Scientist: What is the target?

Colleague: A methylated-DNA--[protein]-cysteine S-methyltransferase from Candidatus Woesearchaeota, or possibly one domain of it. The site combines helical surfaces with loop residues.

Scientist: The target sequence is MRLDERVWAFVSKVPEGKVTTYGEIAKALGTKAFRAIGGALSRNPTPIVVPCHRVVKSNGGIGGFFGKKRLISKKRELLEKEGIRFKERSDGLYVDDFKRMLFRF

The starting nanobody, numbered sequentially, is EVQLVESGGGLVQTGGSLRLSCTASGSSSNTRIKGWYRQVPGTQYELVAGINSRDPEYYEDSVKGRFTISRDNAKNTLYLQMNSLKPEDTGMYYCAGLDLKTGKVSWGQGTQVTVSS

Folding the sequences together gives this model.
């Protein structure tokens, strides 16, 4: 199975109201190819259905959406409707209560 | 295997309304139908509207205020109410769903929506 499909399959297991990280996906795949995982997420053909918006940075930072920083507000909106809260810092938005909200495979 | 079937497309005049339905059949107990997509002639597929377990989660900017996504969990049916239709809304409309246990995505075959001026 191709890398993109493996990434999408893992991401699809992340439940509403939770987030995961590039690192957790990498761990589940047995790889350190973080750039390749980010590429797979940006190529997701079925947003919402495959919930790539639930993938955030390892430090809880919201990160980009489809590889574009200008779509961060859409990502925030999606996650907030699912019950995720954010706190603002000088360098961006971070998932509030990140340890509790983190989904591990 | 799950099969998704769209219905409710057709020809309608500008300003009219259509209601699309998408029903899962087969071994569909684990499948949640979650999104409507469309392909307008000469364009790529775009996400029109998406729904989480409870509420509408996403609408494309061009359809906000005119389209409403909803879901009947008992019937495993996803709906798209399309009001104030415009010629720009013409296209093939597809639903997609997710098997909650396997993570596999399923697509319907599409239903044509044509909006005449």
């Amino acid at each position: 199975m191709r890398l993109d499909e493996r990434v999408w399959a893992f991401v699809s297991k992340v439940p509403e109201g939770k987030v995961t990280t590039y690192g957790e996906i990498a761990k589940a795949l047995g790889t350190k190819a973080f750039r390749a995982i980010g590429g797979a997420l940006s190529r997701n053909p079925t947003p919402i259905v495959v919930p790539c918006h639930r993938v955030v940075k390892s430090n809880g930072g919201i990160g980009g959406f489809f590889g574009k920083k200008r779509l961060i507000s859409k990502k925030r909106e999606l996650l907030e409707k699912e019950g995720i809260r954010f706190k603002e810092r000088s360098d961006g938005l971070y998932v509030d209560d990140f340890k509790r909200m983190l989904f591990r495979f | 295997e799950v099969q998704l079937v769209e219905s409710g497309g057709g020809l309608v005049q500008t300003g009219g309304s259509l209601r699309l339905s998408c029903t899962a059949s087969g071994s569909s107990s684990n499948t949640r139908i979650k999104g409507w997509y469309r392909q307008v002639p000469g364009t790529q597929y775009e996400l029109v509207a998406g729904i989480n377990s409870r509420d509408p989660e996403y609408y494309e900017d061009s359809v906000k205020g005119r389209f409403t996504i909803s879901r009947d969990n008992a019937k495993n049916t996803l709906y798209l109410q399309m009001n104030s239709l415009k010629p720009e809304d013409t296209g093939m409309y597809y639903c997609a769903g997710l098997d909650l246990k396997t993570g596999k995505v399923s697509w319907g075959q599409g239903t044509q929506v044509t909006v005449s001026s």

Colleague: Every structure and binding effect we discuss is computed, not measured. Each variant is compared with the baseline, the best design so far.

Scientist: What about p.Gly35Ser/p.Gly50Met/p.Arg54Tyr? The glycines graze target Val49 and Ile48 respectively, and binder Arg54 forms a salt bridge with target Glu16.

Colleague: Predicted binding is greatly reduced, with no reliable pose. Crowding or the missing charge could be responsible.

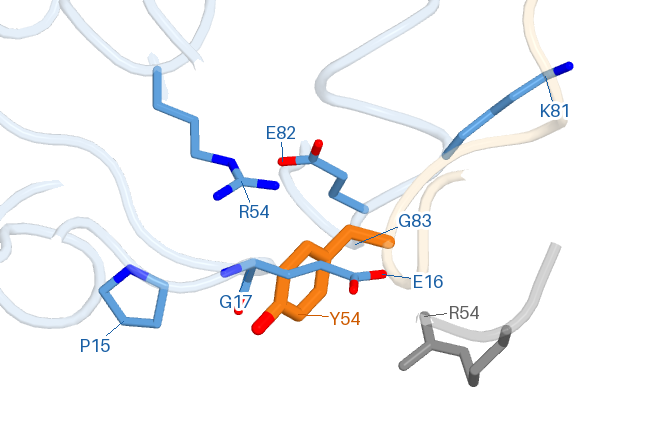
Binder p.Arg54Tyr is overlaid on the baseline pose near target Glu16 and Glu82, with the old side chain gray, the new orange and target residues blue. Dashes in these pictures mark polar contacts in a single prediction; the discussion ignores those that don't recur across predictions.

Scientist: And p.Ser53His? This CDR2 serine hydrogen-bonds to target Glu16 through both backbone and side chain.

Colleague: That is predicted to be very damaging. No convincing pose emerges, perhaps because the ring is too bulky here.

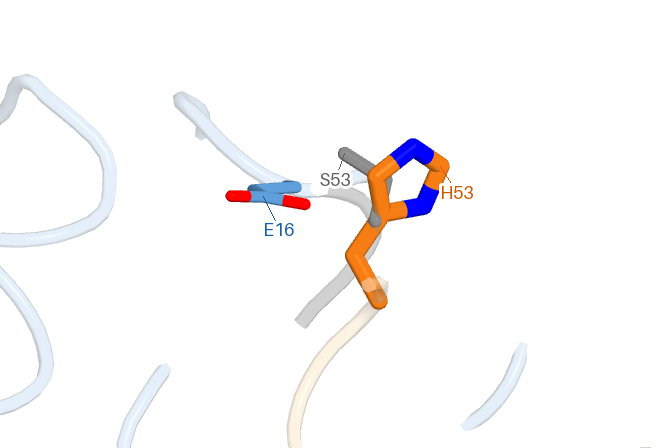
Binder p.Ser53His is shown with target Glu16.

Scientist: Take p.Glu57Asp/p.Leu98Tyr. Glu57 hydrogen-bonds to target His53 and rests against Leu78 and the like-charged Glu82. Leu98, in CDR3, meets target Ser12 and Val49.

Colleague: Predicted binding is sharply reduced, and the placement is uncertain. Aspartate keeps the charge with less reach, while tyrosine adds bulk; either might hurt.

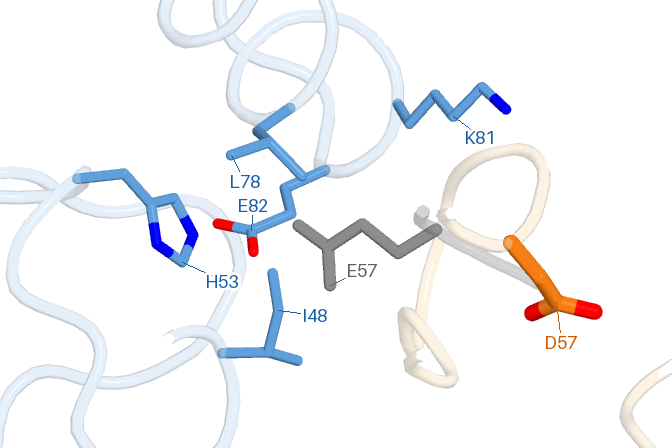
Binder p.Glu57Asp is overlaid on the baseline pose near target His53, Leu78 and Glu82.

Scientist: How does p.Tyr58Trp fare? The tyrosine lies against target Ile48 and Leu78.

Colleague: Predicted binding is essentially unchanged, so the baseline stays. Tryptophan keeps those contacts and reaches target Lys74. Binder Gly103 gains a backbone hydrogen bond to target Ser12, while binder Ser53 loses its backbone bond to Glu16, possibly offsetting the gains.

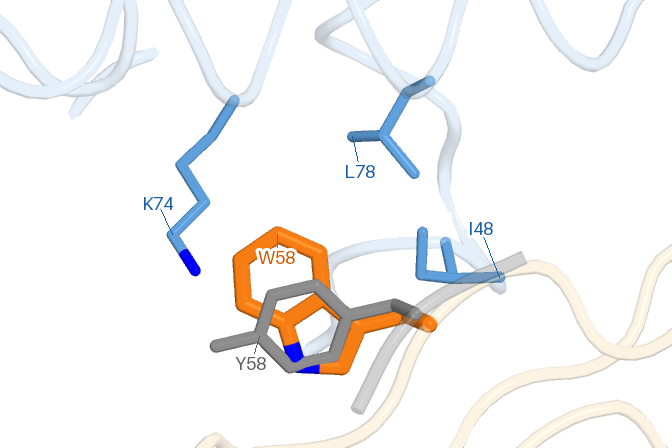
Binder p.Tyr58Trp is shown with target Ile48, Lys74 and Leu78.

Scientist: Consider p.Ile33Gly/p.Glu57Thr. Ile33, in CDR1, has no stable contact, and Glu57 touches target His53, Leu78 and Glu82.

Colleague: The pair is predicted to be advantageous and becomes the baseline. Gly33 brushes target Val49, and Thr57 brushes Ile48, Leu78 and Lys81. Binder Lys34 and Tyr37 let go of Val49, and Lys34 no longer sits near target Arg54. Relief of like-charge repulsion there and at Glu82 may explain the gain, though neither edit is isolated.

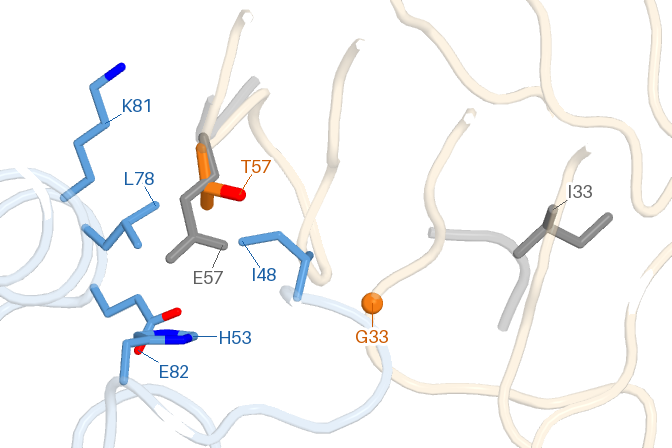
Binder p.Ile33Gly/p.Glu57Thr is shown with target Ile48, His53, Leu78 and Glu82.

Scientist: What of p.Gly33Leu/p.Thr57Val/p.Tyr59Arg? Gly33 and Thr57 make those light contacts, and Tyr59 skims target Lys74.

Colleague: Predicted binding is much reduced, without a dependable pose. Arginine might repel Lys74, but restored bulk at 33 or the hydroxyl lost at 57 could also matter.

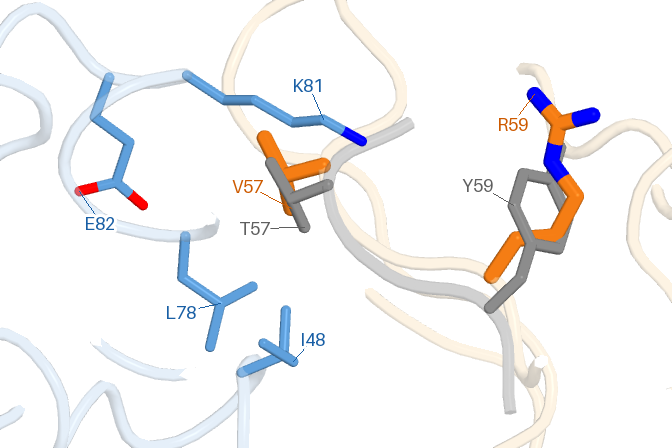
Binder p.Thr57Val and p.Tyr59Arg are shown with target Ile48, Leu78, Lys81 and Glu82.

Scientist: And p.Ser53Val/p.Arg54Asp/p.Leu98Ala? Ser53 bonds to target Glu16, binder Arg54 now only grazes it, and Leu98 contacts target Ser12.

Colleague: They are predicted to be severely damaging, leaving the pose unresolved. An acid beside Glu16 is one plausible cause, alongside valine's branching and the trimmed leucine.

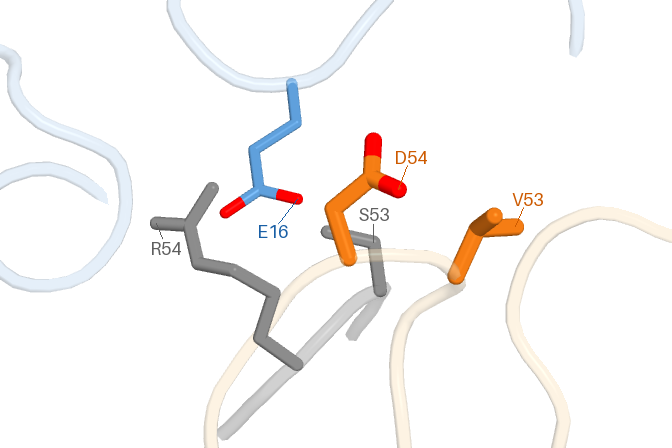
Binder p.Ser53Val and p.Arg54Asp are shown with target Glu16.

Scientist: Then p.Gly50Asn/p.Leu98Met? Gly50 just reaches target Ile48, and Leu98 leans on target Ser12.

Colleague: Predicted binding is heavily reduced, again with no trustworthy pose. Position 50 may lack room for a side chain, or 98 may need leucine's shape.

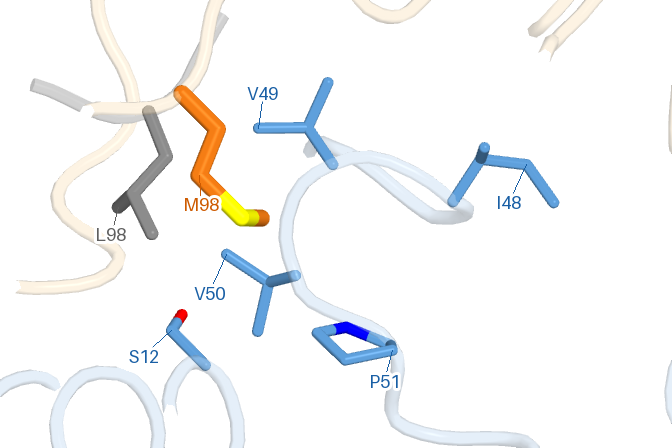
Binder p.Leu98Met is overlaid on the baseline pose near target Ser12, Val49 and Val50.

Scientist: What does p.Arg54Tyr do alone, given the arginine's faint contact with target Glu16?

Colleague: Predicted binding is reduced. Tyrosine makes no lasting contact, so its rigid, uncharged ring may fit poorly beside the glutamate.

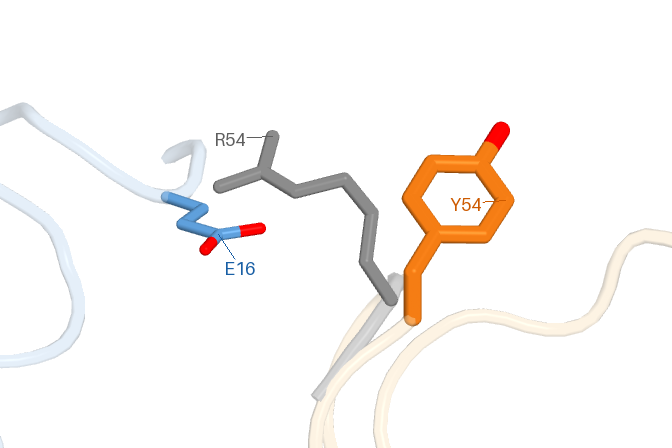
Binder p.Arg54Tyr is shown with target Glu16.

Scientist: How about p.Asn52Thr/p.Ser53Ala/p.Pro56Val? Asn52 rests against target Glu16, Ser53 hydrogen-bonds to it, and Pro56 skims target Lys81.

Colleague: Predicted binding is greatly improved, making this the baseline. Thr52 hydrogen-bonds to Glu16, Ala53 keeps the backbone bond, and binder Arg54 gains a bond to Glu16's backbone. Val56 settles against Lys81, though binder Tyr58 eases off target Leu78. CDR2 probably seats better, but the credit cannot be divided.

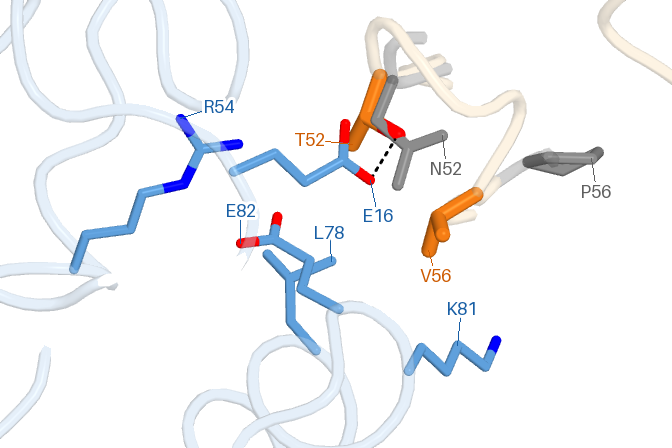
Binder p.Asn52Thr and p.Pro56Val are shown with target Glu16, Leu78, Lys81 and Glu82.

Scientist: And p.Arg54Gly? The arginine now lies against target Glu16, bonding to its backbone and also through its own.

Colleague: It is predicted to be tolerated, and the baseline stays. Glycine retains the bond made by its own backbone, suggesting that the side chain is dispensable in this setting.

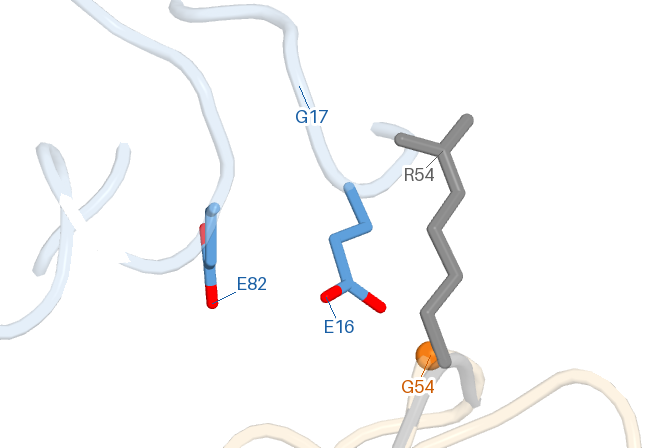
Binder p.Arg54Gly is shown with target Glu16, Gly17 and Glu82.

Scientist: Take p.Arg32Ala/p.Thr52Gln. Arg32, in CDR1, hydrogen-bonds to the backbone of target Ser12, and Thr52 to target Glu16.

Colleague: Predicted binding is strongly reduced. Ala32 holds no contact, Gln52 turns to target Ile48 and bonds to Glu82, and binder Arg54 loses its bond to Glu16's backbone. Binder Tyr37 and Tyr58 regain hydrophobic contacts, which apparently cannot replace the lost anchors.

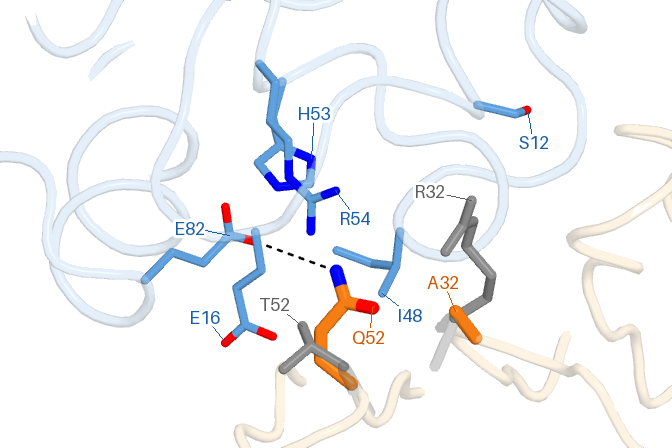
Binder p.Arg32Ala/p.Thr52Gln is shown with target Ser12, Glu16, Ile48 and Glu82.

Scientist: What about p.Arg32Thr/p.Ala53Ser/p.Val56Tyr? The old residues meet target Ser12, Glu16 and Lys81 respectively.

Colleague: That is predicted to be highly damaging. Ser53 restores a side-chain bond to Glu16, Tyr56 still meets Lys81, and binder Tyr58 regains target Leu78. But Thr32 makes no stable contact, and binder Arg54 again loses Glu16's backbone. Removing Arg32 is a shared suspect, though never isolated.

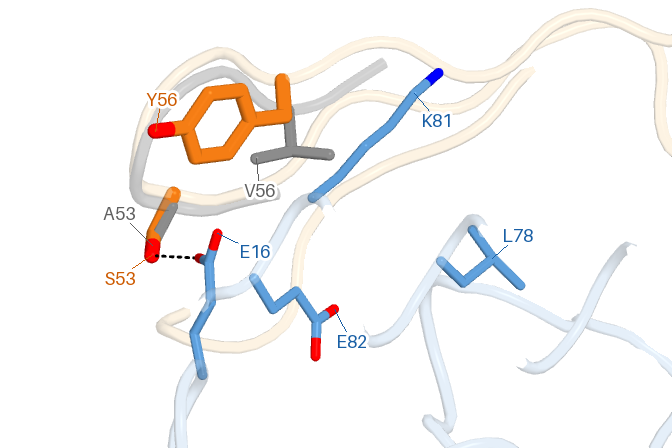
Binder p.Ala53Ser and p.Val56Tyr are shown with target Glu16, Lys81 and Glu82.

Scientist: And p.Gly103Asp, where the CDR3 glycine brushes target Ala9?

Colleague: Predicted binding is about unchanged, so it is not kept. Aspartate forms a salt bridge with target Lys13, perhaps too exposed to water to add much.

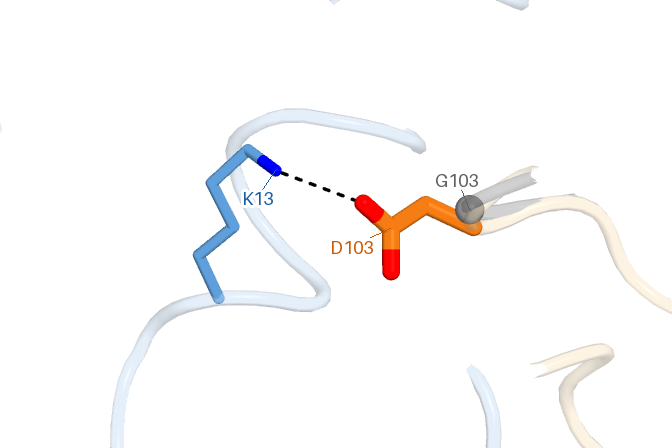
Binder p.Gly103Asp is shown with target Lys13.

Scientist: How does p.Tyr58Ala fare? The ring now lightly touches target Ile48, Lys74 and Leu78.

Colleague: It is predicted to be advantageous and joins the baseline. Alanine still grazes Ile48 and Leu78. The contacts do not explain the gain, especially as tryptophan is tolerated on the starting design.

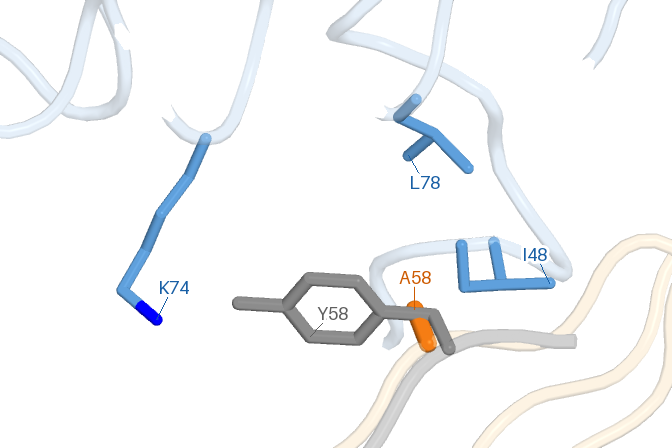
Binder p.Tyr58Ala is shown with target Ile48, Lys74 and Leu78.

Scientist: What of p.Val105Tyr? This CDR3 valine sits against target Thr46 and Val49.

Colleague: Predicted binding is greatly reduced. Tyrosine contacts target Trp8, Pro45, Thr46 and Val50 and hydrogen-bonds to Asn44 and Thr46. However, binder Leu98 shifts from target Ser12 to Val50, and binder Arg32 loses its Ser12 bond. The ring seems to pry the binder away from that helix.

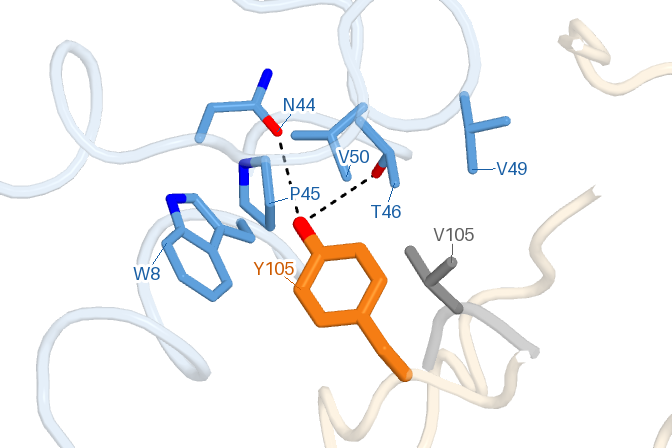
Binder p.Val105Tyr is shown with target Trp8, Asn44, Thr46 and Val49.

Scientist: Which design is best overall?

Colleague: The one carrying p.Ile33Gly/p.Asn52Thr/p.Ser53Ala/p.Pro56Val/p.Glu57Thr/p.Tyr58Ala. Predicted binding is greatly improved over the start, and its interface is modelled with confidence.

Its sequence is EVQLVESGGGLVQTGGSLRLSCTASGSSSNTRGKGWYRQVPGTQYELVAGITARDVTAYEDSVKGRFTISRDNAKNTLYLQMNSLKPEDTGMYYCAGLDLKTGKVSWGQGTQVTVSS

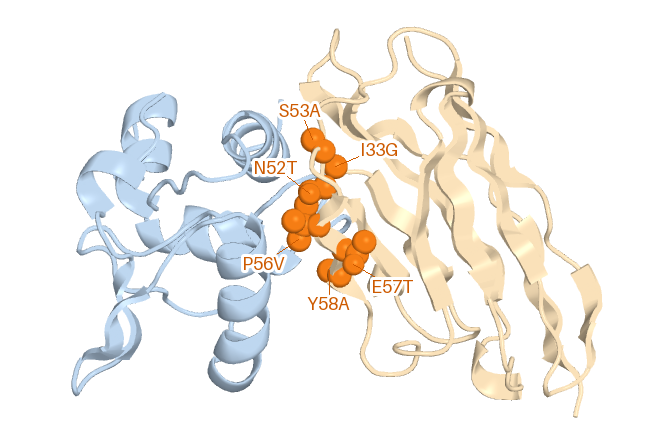
The final complex shows the target in pale blue, the binder in pale orange and side chains differing from the start as orange spheres.

Scientist: So what does this target want from a binder?

Colleague: The predictions favor gripping target Glu16 with a short hydroxyl side chain at binder 52 and the backbones of 53 and 54, keeping 53 small. They favor Arg32 and Leu98 against target Ser12, and compact hydrophobic residues at binder 56, facing Lys81 and Glu82, and 105, facing Thr46 and Val49. Binder 57 appears to suit a small neutral residue, and 58 alanine.

The framework contributes too, though unedited at these positions: binder Tyr37 and Trp107 rest against target Thr46, Tyr37 bonds to Pro47's backbone, and Asp61 forms a salt bridge with target Lys74.

The predictions argue against histidine at binder 53 and tyrosine at 54 or 105. Less certainly, they disfavor enlarging Gly50 or placing acids beside the target's glutamates. Extra contacts seem worthwhile only when the holds on target Ser12 and Glu16 survive.